Student: How does a small helical binder grip a site where greasy side chains sit among charged groups and exposed backbone? The target is the bacterial hydrogenase assembly protein HypC.

Its sequence is: MCLAIPMKIKIIRGEFAQVEAGRLKRQINIQLLSSLKKGDYVIVHAGFAIKKLDPEQAKETLRMFDEIH

The starting minibinder, 82 residues long, is: SSFIEAYFLAQDLFDEVKQKGVDPKELVKKLSPEERKAIKKILKDFLKTIRELKKNTKNPRLLAALEEREKVYKEIFRALVQ

Tutor: It has to cover the nonpolar patches without leaving buried polar groups short of partners. The starting binder approaches with helices 1, 3 and 4. Every structure and binding outcome here comes from a computer prediction, and none is measured. Each mutant is compared with the parent, the best design up to that point.

Student: Binder R69, in helix 4, rests against target F48. Does R69N make this a better binder?

Tutor: No, it is predicted to be far worse. The mutant has no reliable placement on the target, so its contacts are unknown. Asparagine may be too short and polar to cover F48.

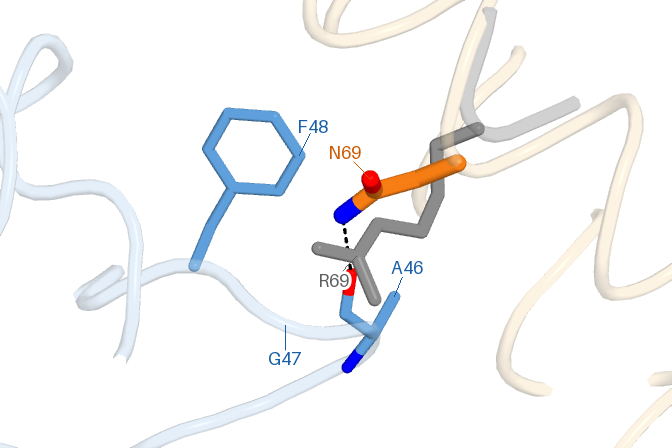
Binder edit R69N is shown with the old side chain gray, the new one orange, and target A46, G47 and F48 blue. Only one of the repeated predictions is pictured each time, with dashes for its possible hydrogen bonds; a bond that most other predictions lack is treated as absent in the text.

Student: Should R69Y, replacing that same arginine against target F48, be considered a downgrade?

Tutor: No, a predicted upgrade, and it becomes the parent. Tyrosine lies against target G47 and F48, suggesting that this spot rewards a large, flat side chain. Elsewhere, the gains include a salt bridge from binder D15 to target R26, while binder Q11 loses its hydrogen bond to the target's A46 backbone.

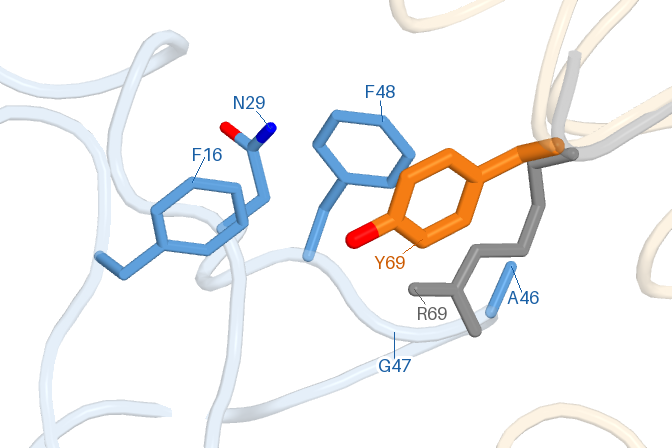
Binder edit R69Y is shown with target F16, N29, A46, G47 and F48.

Student: Binder F46, in helix 3, touches target H45 and A46. Would binding be better or worse after F46H?

Tutor: Neither, it is predicted to be similar, so the parent stays. Histidine touches only target A46, and binder Y7 and F8 lose some contacts. Perhaps the smaller ring fills enough of the space.

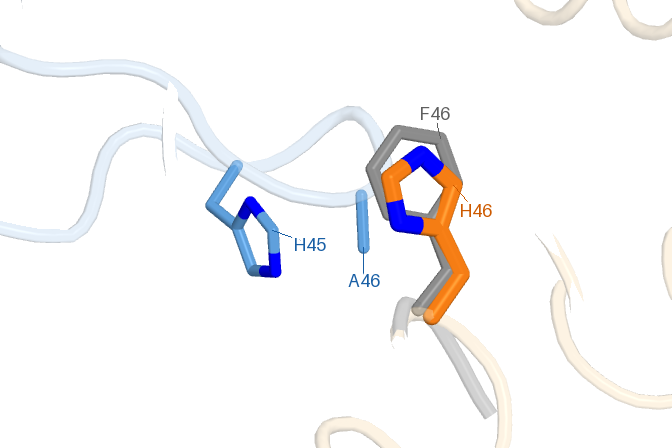
Binder edit F46H is shown with target H45 and A46.

Student: Binder K18, in helix 1, has no lasting contact with the target. Which binds more strongly, K18R or the parent?

Tutor: Neither; they look equivalent in the predictions, and lysine stays. Arginine keeps the charge and likewise finds no partner. Binder Q11 loses its hydrogen bond to the target's G47 backbone, at no apparent cost.

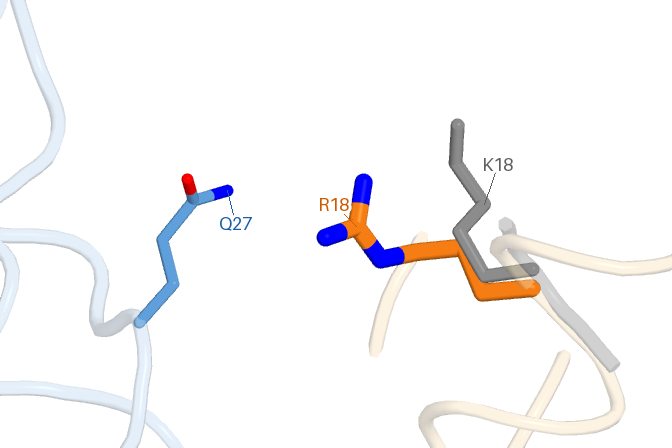
Binder edit K18R is shown with target Q27.

Student: Binder L62, in helix 4, leans on target L32. Would L62A be expected to raise or lower binding?

Tutor: Raise it, by prediction, and the edit carries forward. Alanine sits against target Q31, while binder A65 reaches target F48 and binder L66 reaches target L32, although helix 1 sheds some packing. A smaller side chain may let helix 4 settle more closely.

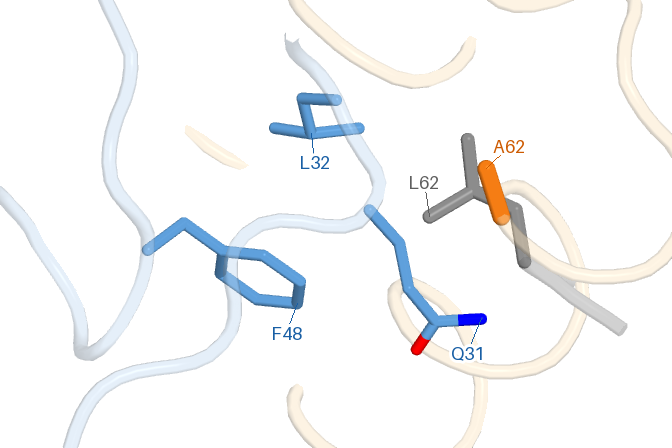
Binder edit L62A is shown with target Q31, L32 and F48.

Student: In this new parent, binder F46 still touches target H45 and A46. How would you describe the impact of F46H on binding?

Tutor: Negligible, the predictions suggest, so phenylalanine stays. Histidine again keeps target A46 and lets go of target H45, a loss this parent seems able to absorb.

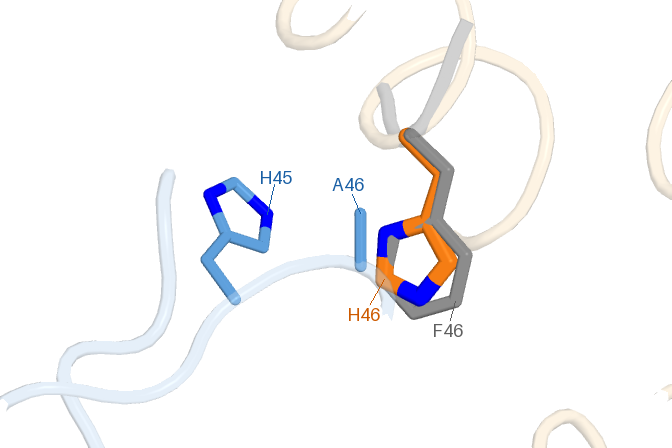
Binder edit F46H appears beside target H45 and A46.

Student: Binder L53, in helix 3, meets target L32. Does L53E make this a better binder?

Tutor: No, a far worse one as modelled, and it is dropped. No dependable bound arrangement emerges. Glutamate would probably have to give up water to sit against leucine, which offers its charge nothing in return.

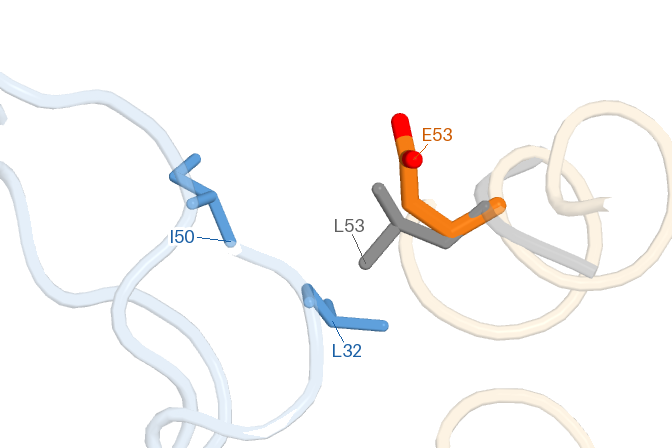
The L53E mutant is laid onto the parent's pose, with target L32 and I50 drawn.

Student: Binder Q11, in helix 1, only grazes target R26, A46 and G47, and binder I42, in helix 3, has no persistent target contact. Should Q11M+I42V be considered a downgrade?

Tutor: No, a computed upgrade, and both edits enter the parent. M11 packs against the residues that glutamine only brushes, while V42 stays out of contact. Binder I4 and F8 also regain target F65 and M7, respectively. Flexible, nonpolar methionine plausibly fits this surface better, but the edits come together, so neither can take the credit alone.

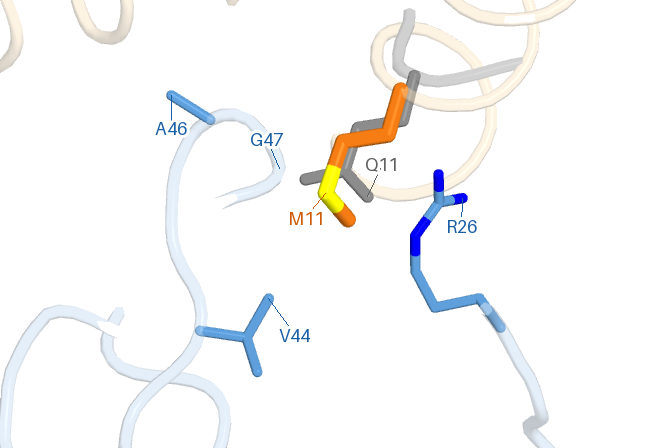
Binder edit Q11M is shown with target R26, V44, A46 and G47.

Student: Binder I4, in helix 1, touches target F65, and binder A65, in helix 4, touches target F48. Would binding be better or worse after I4F+A65R?

Tutor: Worse, according to the prediction, so neither is kept. Yet F4 reaches target L3, I5, F65 and H69. R65 forms a salt bridge with target E15, hydrogen-bonds to target Q31 and still touches target F48. These richer contacts don't explain the decline. Crowding is possible, but either edit could be responsible.

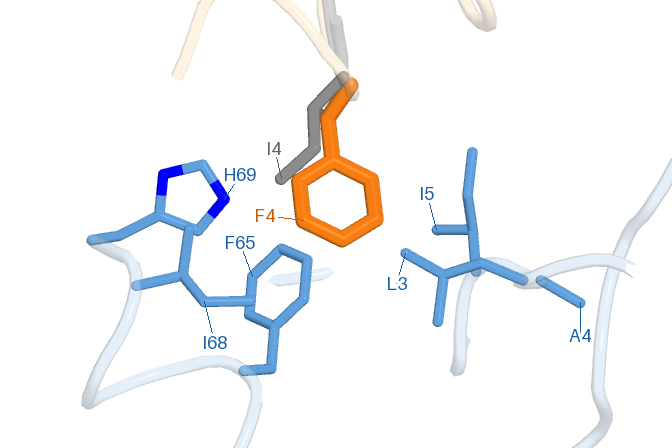
Binder edit I4F is shown with target L3, A4, I5, F65, I68 and H69.

Student: Binder K18 still lacks a steady partner on the target. Rank K18R against the present parent: which binds more strongly?

Tutor: Neither; their predicted binding looks equivalent, and the parent is unchanged. Arginine doesn't engage the target here either, which probably accounts for the tie.

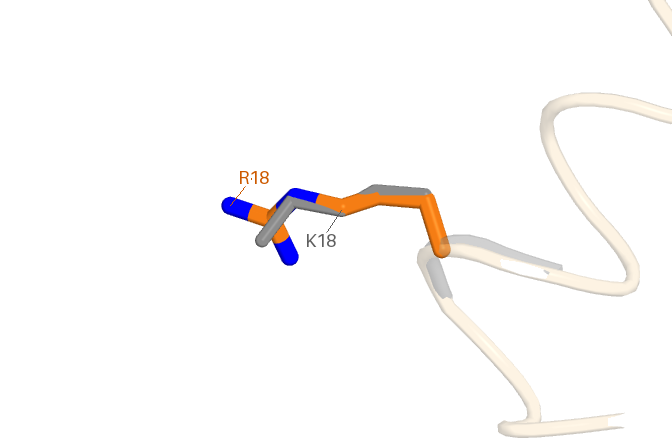
Binder edit K18R is shown with no target residue close enough to draw.

Student: Binder V72, in helix 4, makes no consistent target contact. Would V72I be expected to raise or lower binding?

Tutor: Neither; binding is expected to stay about the same, and valine remains. Isoleucine also fails to engage the target, so its extra carbon seems to add nothing.

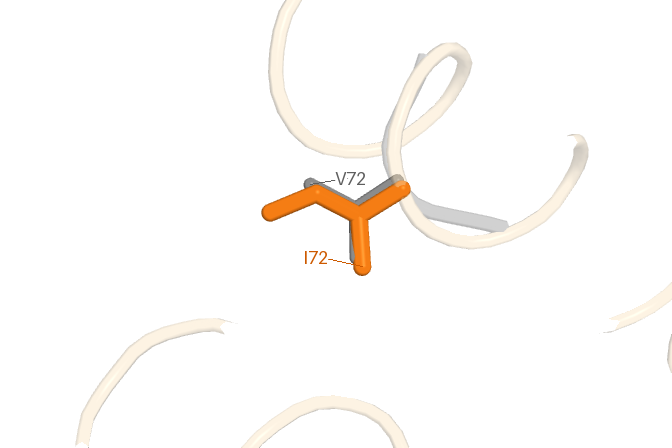
Binder edit V72I is shown, with the target too distant to appear.

Student: Binder F3, in helix 1, just brushes target L3, while binder F46 lies against target H45 and A46. How would you describe the impact of F3M+F46H on binding?

Tutor: Negative, as predicted, and the pair is set aside. Binder M3 touches target M1, and the histidine keeps only target A46. Binder D45 gains a hydrogen bond to target H45, but binder M11 loses target A46 and G47. That lost packing may matter, though this mutant alone cannot separate the edits.

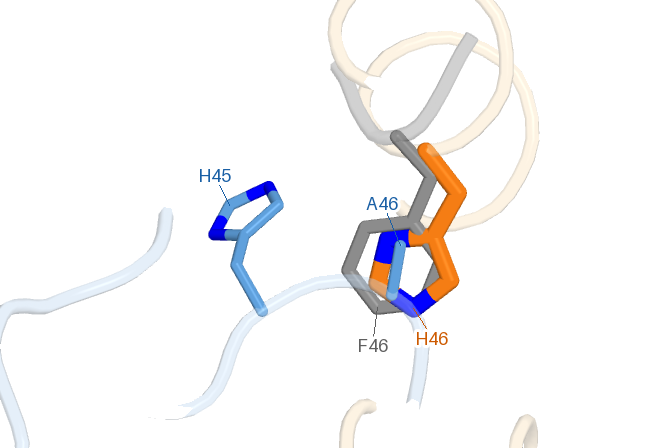
The binder's F46H edit is shown near target H45 and A46.

Student: Does F46H by itself, replacing that same ring against target H45 and A46, make this parent a better binder?

Tutor: No, a worse one in the predictions, so F46 stays. Histidine again touches only target A46. Despite some gains elsewhere, binder Y7 loses target H45 and binder M11 loses target A46. Since the edit is neutral in the parents without Q11M+I42V, phenylalanine may now be supporting the methionine's packing. Tolerance in one background need not carry over to another.

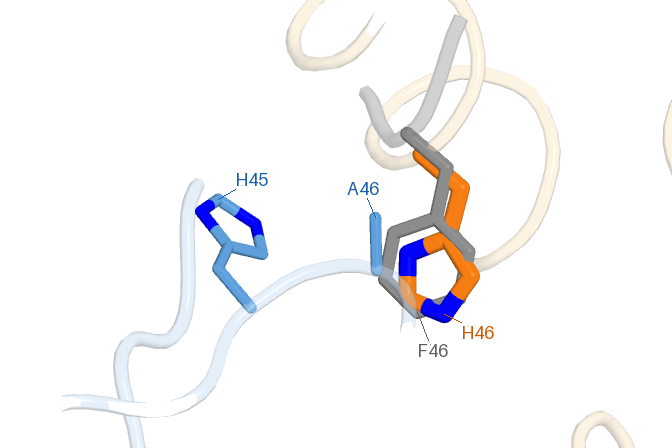
Binder edit F46H is drawn alongside target H45 and A46.

Student: Binder N59 lies in a loop and has no stable target contact. Should N59K be considered a downgrade?

Tutor: No, essentially a lateral move as computed, and it isn't kept. Lysine makes no steady contact either, so the added charge presumably has little to act on.

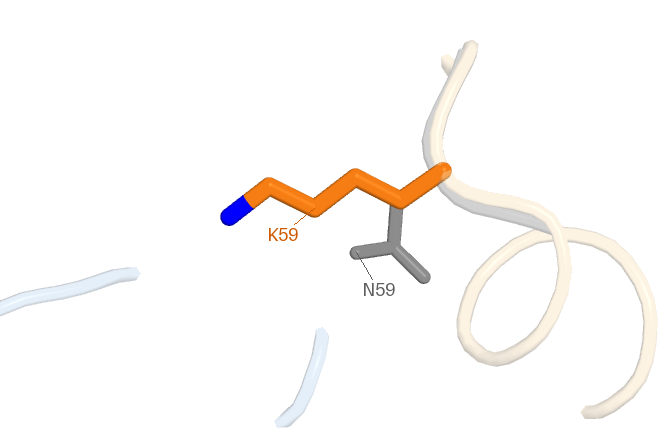
Binder edit N59K is shown with no target residue near enough to include.

Student: Binder T49, in helix 3, both touches and hydrogen-bonds to target H45. Would binding be better or worse after T49V?

Tutor: Neither, it is predicted to be similar, and threonine stays. Valine has much the same shape and keeps the packing, but lacks the hydroxyl. Binder D45 picks up a hydrogen bond to target H45, which may compensate.

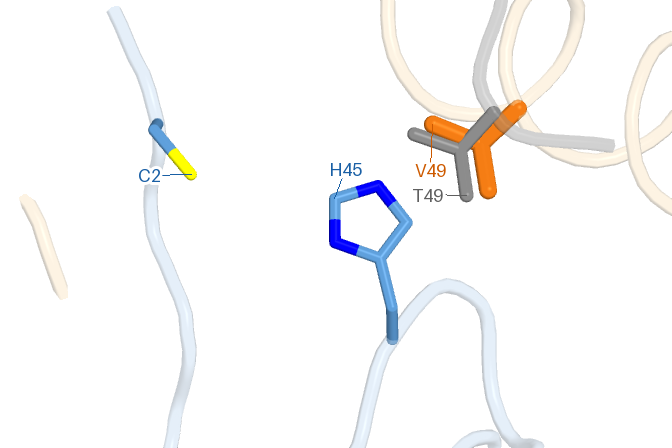
Binder edit T49V is shown with target C2 and H45.

Student: Binder Y73, in helix 4, rests on target A46 and hydrogen-bonds to its backbone. Which binds more strongly, Y73T or the parent?

Tutor: The parent, by a large predicted margin, so Y73 stays. Threonine makes no lasting target contact, and binder M11 loses target A46 as well. Binder D45 gains a hydrogen bond to target H45, apparently too little to compensate. Threonine has a hydroxyl, but probably lacks the reach to deliver it to the backbone.

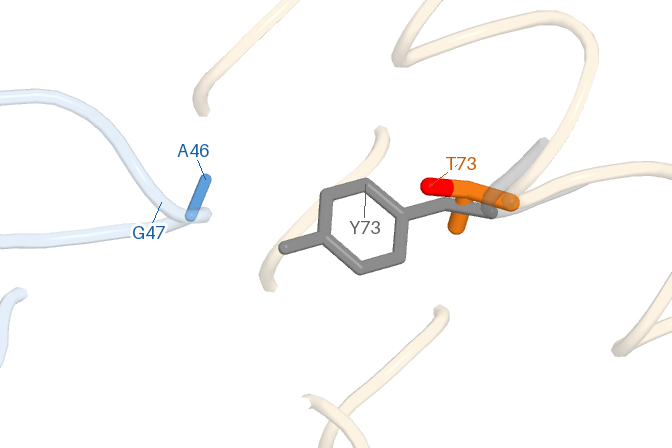
Binder edit Y73T is shown with target A46 and G47.

Student: Which design comes out best overall?

Tutor: The one carrying Q11M+I42V+L62A+R69Y. It is predicted to bind far better than the starting design, and its interface is modelled with confidence.

Its sequence is: SSFIEAYFLAMDLFDEVKQKGVDPKELVKKLSPEERKAIKKVLKDFLKTIRELKKNTKNPRALAALEEYEKVYKEIFRALVQ

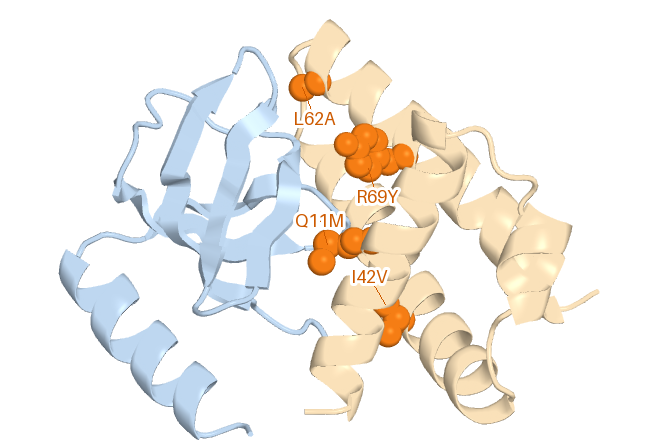
The whole final complex is shown with the target pale blue, the binder pale orange, and side chains that differ from the start as orange spheres.

Student: What does this target want from a binder?

Tutor: The predictions favor close, largely nonpolar cover over the target's stretch from H45 to F48. On the binder, that means tyrosine at 69 against target G47 and F48, tyrosine at 73 reaching the target's A46 backbone, and phenylalanine at 46. Methionine at 11 is favored too, at least together with valine at 42. Leucine at binder position 53 suits target L32, alanine does better than leucine at binder position 62, and position 49 accepts threonine or valine.

Around that core, binder Y7 and F8 cover a nonpolar patch that includes target I5. Binder D12 and D15 pair with target R26, and binder R61 with target E15, though no edit tests these residues.

The predictions disfavor short polar side chains at binder positions 69 and 73, glutamate at 53, histidine at 46 once Q11M+I42V is present, and the bulkier pair I4F+A65R. Single edits at 18, 59 and 72, which lack steady target contacts, make little predicted difference.